The target is an AcrR family transcriptional regulator from Crossiella.

Target sequence: MVVDETGAVRRRRRAPAMSPEQRRTEIIRSTLPLLATHGLNVTTSQIAKAAGIAEGTVFRAFADKTELITACVEAALRVDELVDQLTAIPPEGPLPGRLAAAVGTMDAYFFRMGSVLSTLATTGYRLDDAKHRAQTKQTERLEHLRPVLTAVAGLLGADGARLRVPTEQAVRFLFGLVVSSGLGRAPRQLDQAEIDDVVGFFLHGALTN

Starting binder sequence: SDLEDLRSLFFYALGLLPFIYMILYDRFKGDPKILKKIDKLFLKIFYKIIDDYAKMHKKLSKEEKDKDDDDDE

Here is the predicted structure of the unmutated complex.
Amino acid sequence: MVVDETGAVRRRRRAPAMSPEQRRTEIIRSTLPLLATHGLNVTTSQIAKAAGIAEGTVFRAFADKTELITACVEAALRVDELVDQLTAIPPEGPLPGRLAAAVGTMDAYFFRMGSVLSTLATTGYRLDDAKHRAQTKQTERLEHLRPVLTAVAGLLGADGARLRVPTEQAVRFLFGLVVSSGLGRAPRQLDQAEIDDVVGFFLHGALTN
Amino acid sequence: SDLEDLRSLFFYALGLLPFIYMILYDRFKGDPKILKKIDKLFLKIFYKIIDDYAKMHKKLSKEEKDKDDDDDE
């Protein structure tokens, strides 16, 4: 609570005026890192502590832990945050830097998704259970990956005219390089040198002289 | 280790799935009925990848435990 200069008590903008949807989103955001570490072993006490709220508030937002975990899986599969991050990359500056930011952003997203899903799977979460399957069928979709490619195409900007191939094809090649860069090694995020190698390989192959 | 190799394969399979989906989406984006079938197929594959990973992880974890018990003899 914040007291303004007239002495009136006003609630802080982000905390108590949340809609039920905003409340659910805040809890999901706080829970996702815990799932990557604990999977189904995460406790509602840990979730409440991470979100800075009472346990009762978690249960008012979600009927049970299963509903919360399913919502977290759906959130981990959504690409809206990835698209927002890619779109927020400044369009100014050298192309290699812009693409390095894009590659790093895409790599971090896939690593987080894989980490959450692998730890959930090994701690007993079953996406194909009748209850989980029914909930997931209503909300889970893969169709949103297209905006990722559009956002990356936007980062090419005027440099798209310099490509050896149509822009859409070049962007798919870059996406393929990001996906394949983790092959044959233990799962981890790319370091900066690896990101720069992907961008260098892409630019030397994709641009005309 | 076998468990680290399995985890690497899982991450790779999860990364390949959206890549292949985008190729098929571009190919069939004018036909909503075909796209619905593709969506159902890829969702089934996604669930199968996760289920198979969990089963193999349990199997390999048991084999590592049995190996450690034998080594203690």

Every structure and every change in binding we discuss comes from computation, with nothing measured at the bench.

## Candidate 1: F10V/F11L/M22Y

We begin on the binder's first helix with F10V/F11L/M22Y. Phe10 rests on the target's Leu117 and Ser118, Phe11 on its Phe111, Gly114, Ser115 and Pro187, and Met22 on its Leu145 and Leu149.

The combination is computed to be strongly unfavorable, so the starting design remains the parent. No reliable bound arrangement emerges. Shrinking two aromatic side chains while enlarging the methionine may spoil the fit, but we cannot separate those effects.

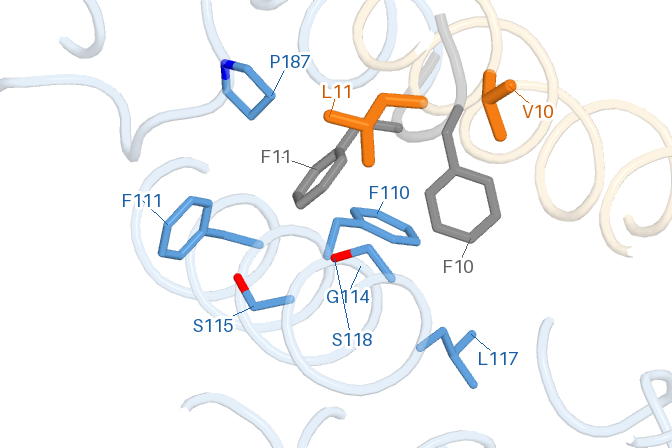
F11L and F10V are overlaid on the parent's pose near target Phe111, Leu117 and Pro187, with old side chains gray, new ones orange and target residues blue. Throughout, dashed lines are the polar contacts of just the one model drawn; the text goes by what most predictions agree on, which may be fewer bonds.

## Candidate 2: Y12A/I50R

Y12A/I50R changes both helices. In the parent, Tyr12 touches the target's Leu183, and Ile50 its Leu127.

This pair is also computed to be highly unfavorable, and the binder's placement becomes uncertain. Each mutation takes away a good partner for leucine, one by truncation and one by adding charge, so either could be responsible.

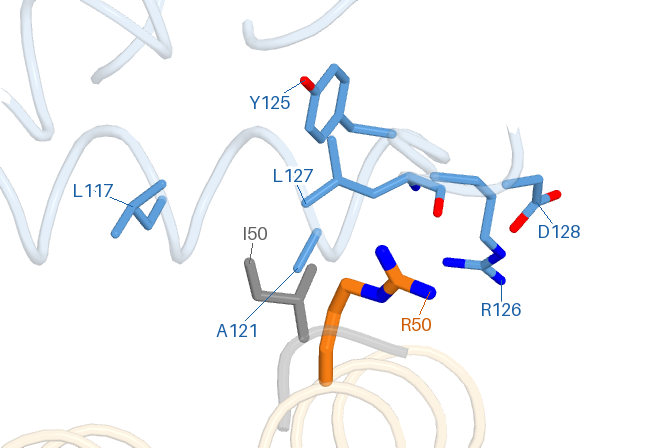
I50R is shown with target Leu117, Ala121, Arg126 and Leu127.

## Candidate 3: R7W/G15F/F19D

Now consider R7W/G15F/F19D, along the first helix. Arg7 grazes the target's Ser115, Ser118 and Pro187, Gly15 just reaches its Val179, and Phe19 lies against its Phe175 and Gly176.

The result is computed to be unfavorable. Trp7 spreads over a target patch including Phe111 and Gly114, and Phe15 meets target Phe110, Met113 and Val179. But the binder shifts, its Phe11 loses target Phe111 and Gly114, and Asp19 only brushes target Leu145. The new contacts may not repay the loss of established aromatic packing.

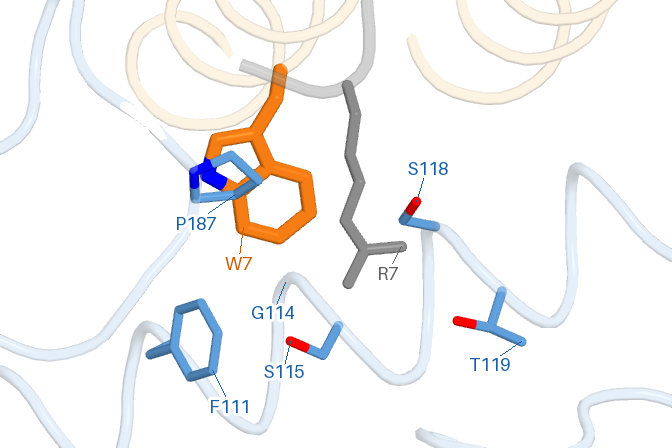
R7W appears beside target Phe111, Gly114, Ser115, Ser118 and Pro187.

## Candidate 4: R7I/F11Y/L43N

R7I/F11Y/L43N replaces the binder's lightly engaged Arg7, adds a hydroxyl to the ring facing target Phe111 and Gly114, and makes a second-helix contact with target Glu140 polar.

These mutations are computed to be very unfavorable, leaving no trustworthy pose to inspect. Burying an unpaired hydroxyl could be costly, though the other two changes are also suspects.

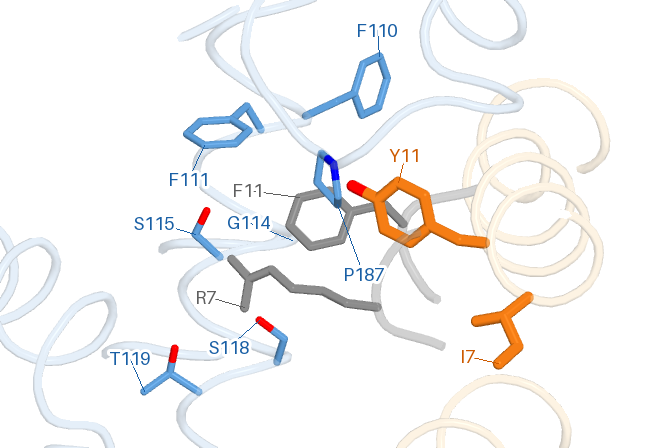
F11Y and R7I are overlaid on the parent's pose near target Phe111, Gly114, Ser118 and Pro187.

## Candidate 5: P18F/L43W

With P18F/L43W, each helix receives an aromatic residue. The binder's Pro18 sits against target Leu145, and its Leu43 against target Glu140.

This candidate is computed to be favorable and becomes the parent. Phe18 reaches the target's Phe110 and Met113, while Trp43 lies along its loop at Gln138, Arg141 and Leu142. Binder Leu14 gives up target Leu117. The larger rings probably fill available space, and removing proline may steady the helix, but the credit belongs to the pair.

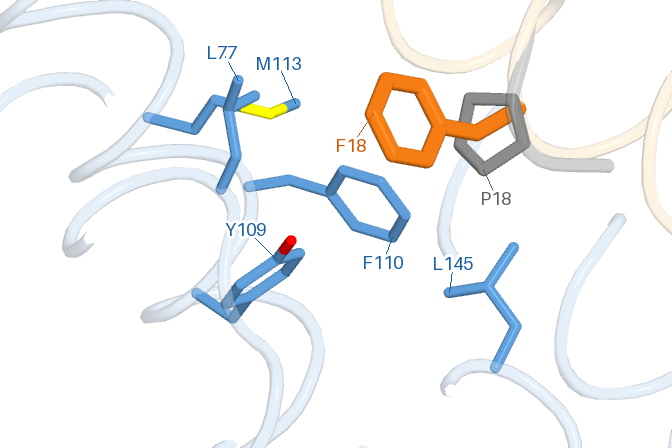
P18F is shown among target Leu77, Phe110, Met113 and Leu145.

## Candidate 6: M22L/D51I

Next comes M22L/D51I. In the new parent, Met22 contacts the target's Leu149, Arg172 and Phe175, while Asp51, on the second helix, skims its Leu127.

The effect is computed to be about neutral, and we keep the parent. Leu22 meets target Leu145, Leu149 and Phe175, and Ile51 touches target Asp128. Leucine apparently does much the same hydrophobic job as methionine.

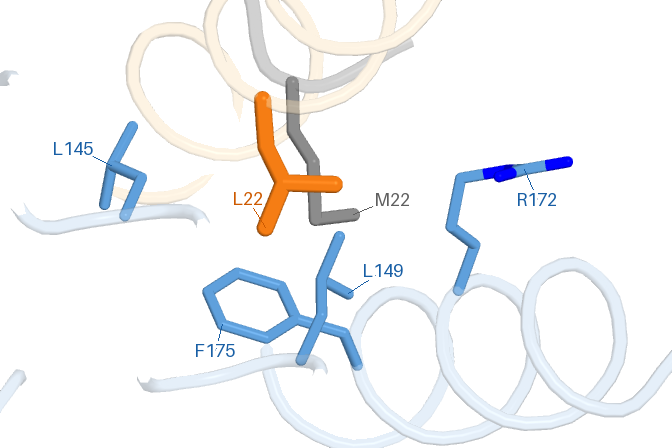
M22L is drawn with target Leu145, Leu149, Arg172 and Phe175.

## Candidate 7: F11H/K40S

F11H/K40S alters the binder's Phe11, still on target Phe111, Gly114, Ser115 and Pro187, and its second-helix Lys40, which has no lasting target contact.

Computed binding is essentially unchanged, so neither mutation is kept. His11 retains those partners except Ser115, suggesting that a smaller flat ring can serve. Elsewhere, binder Leu14 regains target Leu117, while binder Asp26 loses its salt bridge to target Arg172.

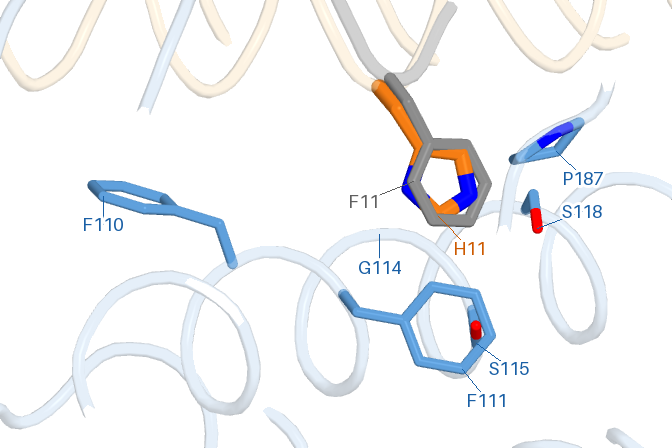
F11H appears with target Phe111, Gly114, Ser115 and Pro187.

## Candidate 8: E4D/I50K

In E4D/I50K, both original residues make only glancing contact: Glu4 with the target's Pro187, and Ile50 with its Ala121.

The pair is computed to be strongly unfavorable. Asp4 stays peripheral, Lys50 sits more closely against target Ala121, and binder Tyr47 loses target Lys131. Those contacts hardly explain so large an effect. Still, both candidates with a positive charge at binder position 50 fare badly, perhaps because it lies near hydrophobic surface and the target's Arg126.

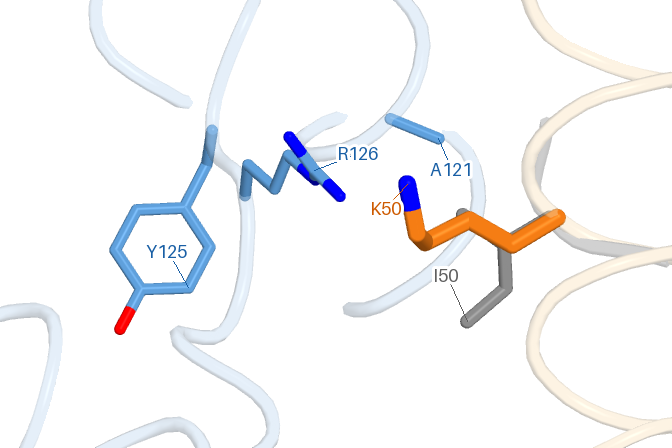
I50K is shown near target Ala121, Tyr125 and Arg126.

## Candidate 9: F11L/Y47V

F11L/Y47V removes two binder rings: Phe11 from the patch around target Phe111, and second-helix Tyr47 from target Leu127 and Lys131.

This is computed to be roughly neutral, and the parent stays. Leu11 holds target Phe111 and Gly114, Val47 holds target Leu127, and binder Arg7 gains a hydrogen bond to target Ser115. Smaller hydrophobic groups seem adequate, which makes F11L alone an unlikely explanation for the first candidate.

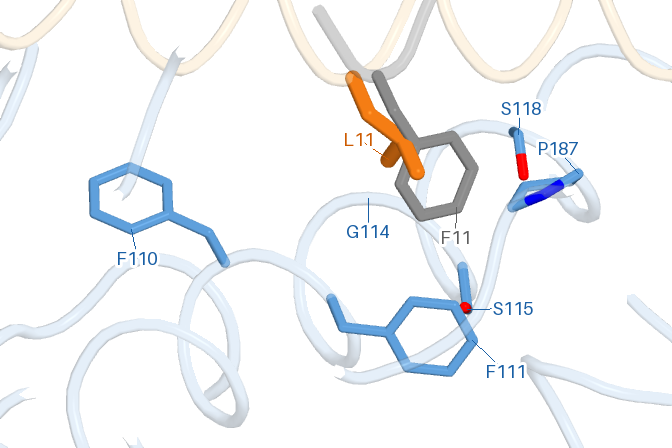
F11L is drawn beside target Phe111, Gly114 and Pro187.

## Candidate 10: Y25E/D51N/D66K

Y25E/D51N/D66K redistributes charge. Tyr25, on the first helix, lightly touches target Glu143. On the second, Asp51 brushes target Leu127, and Asp66 has no steady partner.

Together they are computed to be favorable, and all three enter the parent. Glu25 hydrogen-bonds to the target's backbone at Leu145 and Arg146, while Asn51 and Lys66 make no persistent contact. A carboxylate suits backbone amide groups, so those bonds are a plausible cause, although the other charge changes may contribute.

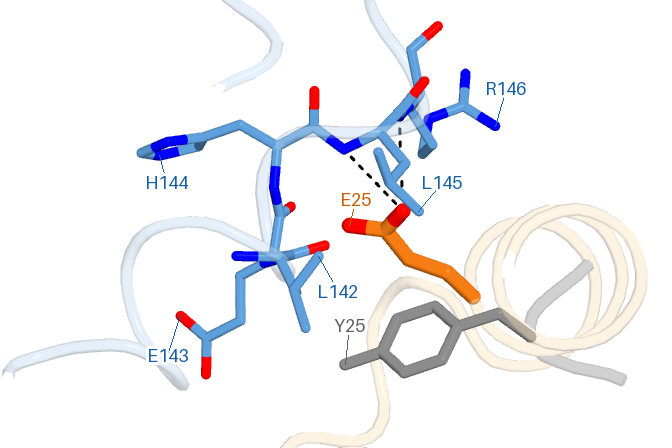
Y25E appears alongside the target stretch from Leu142 to Arg146.

## Candidate 11: F11R/Y47F

F11R/Y47F puts a charge where the binder's Phe11 covers target Phe111, Gly114, Ser115 and Pro187. It also removes the hydroxyl from Tyr47, now against target Leu127 and Asp128.

The exchange is computed to be unfavorable. Arg11 forms a salt bridge with target Asp107 and a hydrogen bond to the backbone of target Arg188, but keeps only Phe111 among its old partners. Phe47 extends to target Asp129 and His132. The polar links may not compensate for lost packing and the cost of stripping water from arginine.

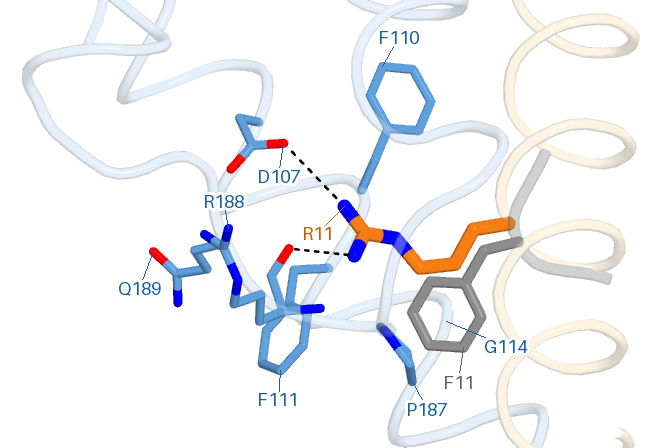
F11R is shown with target Asp107, Phe111 and Arg188.

## Candidate 12: Y12W/K29W

Y12W/K29W introduces two tryptophans. The binder's Tyr12 lies on target Val179, Ser180 and Leu183, and its loop residue Lys29 on target Arg146.

The computed effect is close to neutral, leaving the parent in place. Trp12 keeps only target Leu183, while Trp29 touches target His144 and Arg146. Extra bulk seems to buy little here.

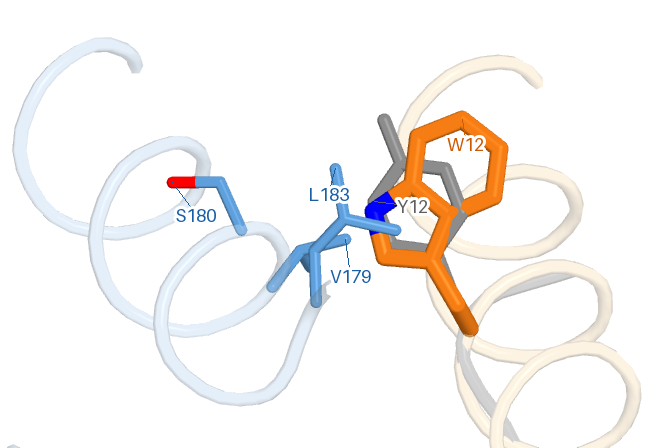
Y12W is drawn next to target Val179, Ser180 and Leu183.

## Candidate 13: F18H/Y21R/F42Y

F18H/Y21R/F42Y makes three binder sites more polar. Phe18 nestles among the target's Leu77, Phe110, Met113, Leu142 and Leu145. Tyr21 shares the last two, and second-helix Phe42 also touches target Leu142.

Overall, the change is computed to be about neutral and is not carried forward. His18 retains much of the packing and hydrogen-bonds to target Tyr109. Arg21 bonds to the backbone of target Leu142, while Tyr42 disengages. New hydrogen bonds may roughly offset lost hydrophobic contact.

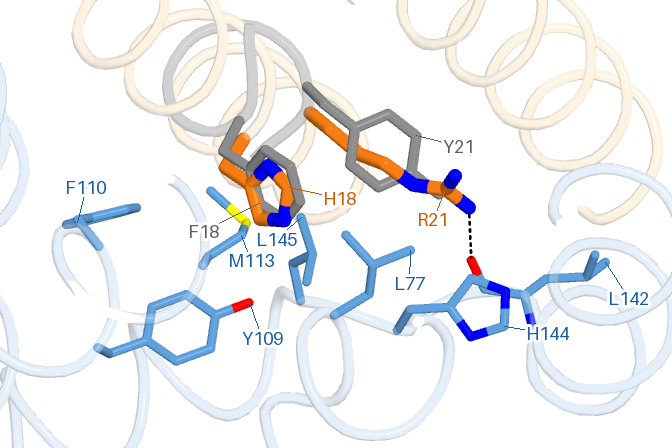
F18H and Y21R appear among target Tyr109, Phe110, Met113, Leu142 and Leu145.

## Candidate 14: Y12F/Y47I

Y12F/Y47I replaces two binder tyrosines, the first on target Val179, Ser180 and Leu183, the second on target Leu127 and Asp128.

We get a new parent, because this pair is computed to be favorable. Phe12 keeps target Leu183, Ile47 keeps both its partners, and binder Phe46 takes over target Leu142 from binder Phe42. The contacts offer no clear explanation, though side chains without hydroxyls may be easier to bury against leucines.

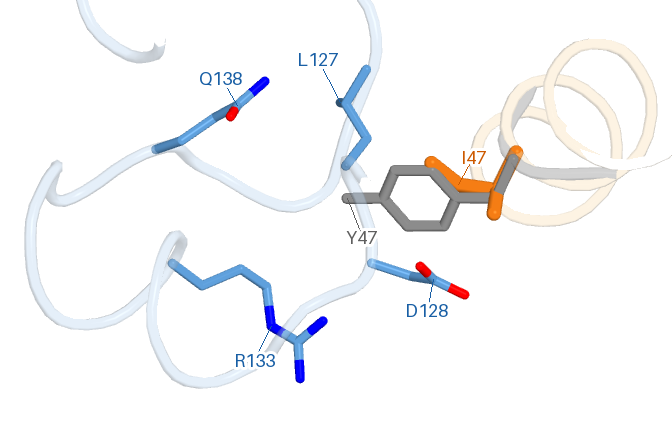
Y47I is shown with target Leu127, Asp128, Arg133 and Gln138.

## Candidate 15: Y21F/F46L

Now take Y21F/F46L. Tyr21 touches the target's Leu142 and His144 and hydrogen-bonds to that leucine's backbone. Phe46, on the second helix, spans target Leu77, Leu117, Leu127 and Leu142.

Binding is computed to be much the same, and the parent stands. Phe21 merely grazes target Leu145, and Leu46 retains target Leu77 and Leu127. Gains elsewhere may compensate, as binder Phe18 picks up target Leu77 and Tyr109, and binder Phe12 reaches target Val179.

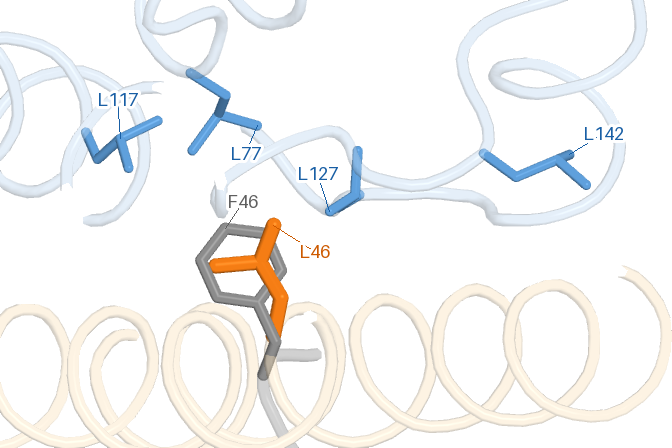
F46L is drawn among target Leu77, Leu117, Leu127 and Leu142.

## Candidate 16: F11W/F46L

F11W/F46L again trims the binder's ring in that leucine cluster, this time while enlarging the one on target Phe111, Gly114, Ser115 and Pro187.

This version is computed to be unfavorable and is set aside. Trp11 keeps the same partners, but Leu46 holds only target Leu77. Binder Arg7 loses its hydrogen bond to target Ser118, and binder Ser8 leaves target Pro187. Since the previous candidate tolerates F46L, crowding by tryptophan is a reasonable suspicion.

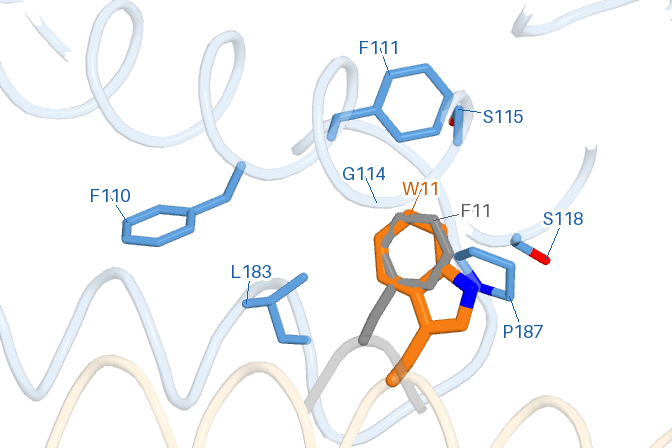
F11W appears beside target Phe111, Gly114, Ser118 and Pro187.

## What the target asks of a binder

The best design is candidate 14, carrying Y12F/P18F/Y25E/L43W/Y47I/D51N/D66K. It is computed to be far more favorable than the start, with a confidently modelled interface.

Final sequence: SDLEDLRSLFFFALGLLFFIYMILEDRFKGDPKILKKIDKLFWKIFIKIINDYAKMHKKLSKEEKKKDDDDDE

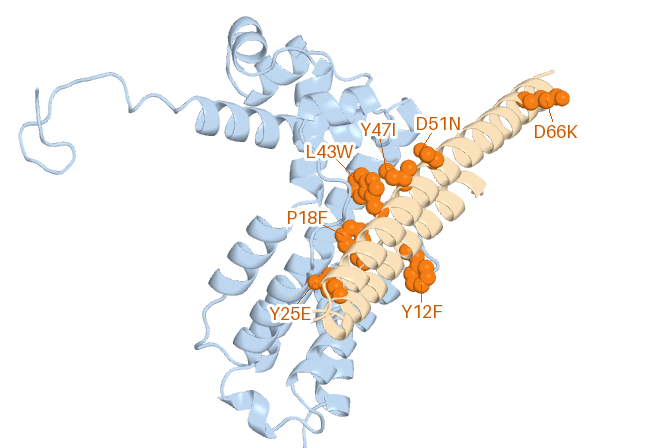
The whole final complex has the target in pale blue and the binder in pale orange, with side chains that differ from the start as orange spheres.

The predictions favor a broad hydrophobic face across both binder helices. On the first, Phe10 covers target Leu117, Phe11 the patch around target Phe111, and Phe12 target Leu183. Phe18 reaches target Phe110 and Met113, while Phe19 and Met22 share target Phe175. On the second, Trp43, Phe46 and Ile47 gather around target Leu127, and Ile50 meets target Leu117. Leucine appears tolerable at binder positions 11, 22 and 46, and histidine at 11 and 18.

Around that face, the favored design uses polar side chains to bond with the target's backbone: Ser8 to target Arg185, Tyr21 to target Leu142, and Glu25 to target Leu145 and Arg146.

The predictions argue against positive charge at binder position 50, against arginine or rings larger than phenylalanine at 11, and against giving up the rings at 10 and 19. Each warning is an inference from mutations made in combination. Across these candidates, added bulk and new polar bonds tend to be favored where they leave the main hydrophobic packing intact.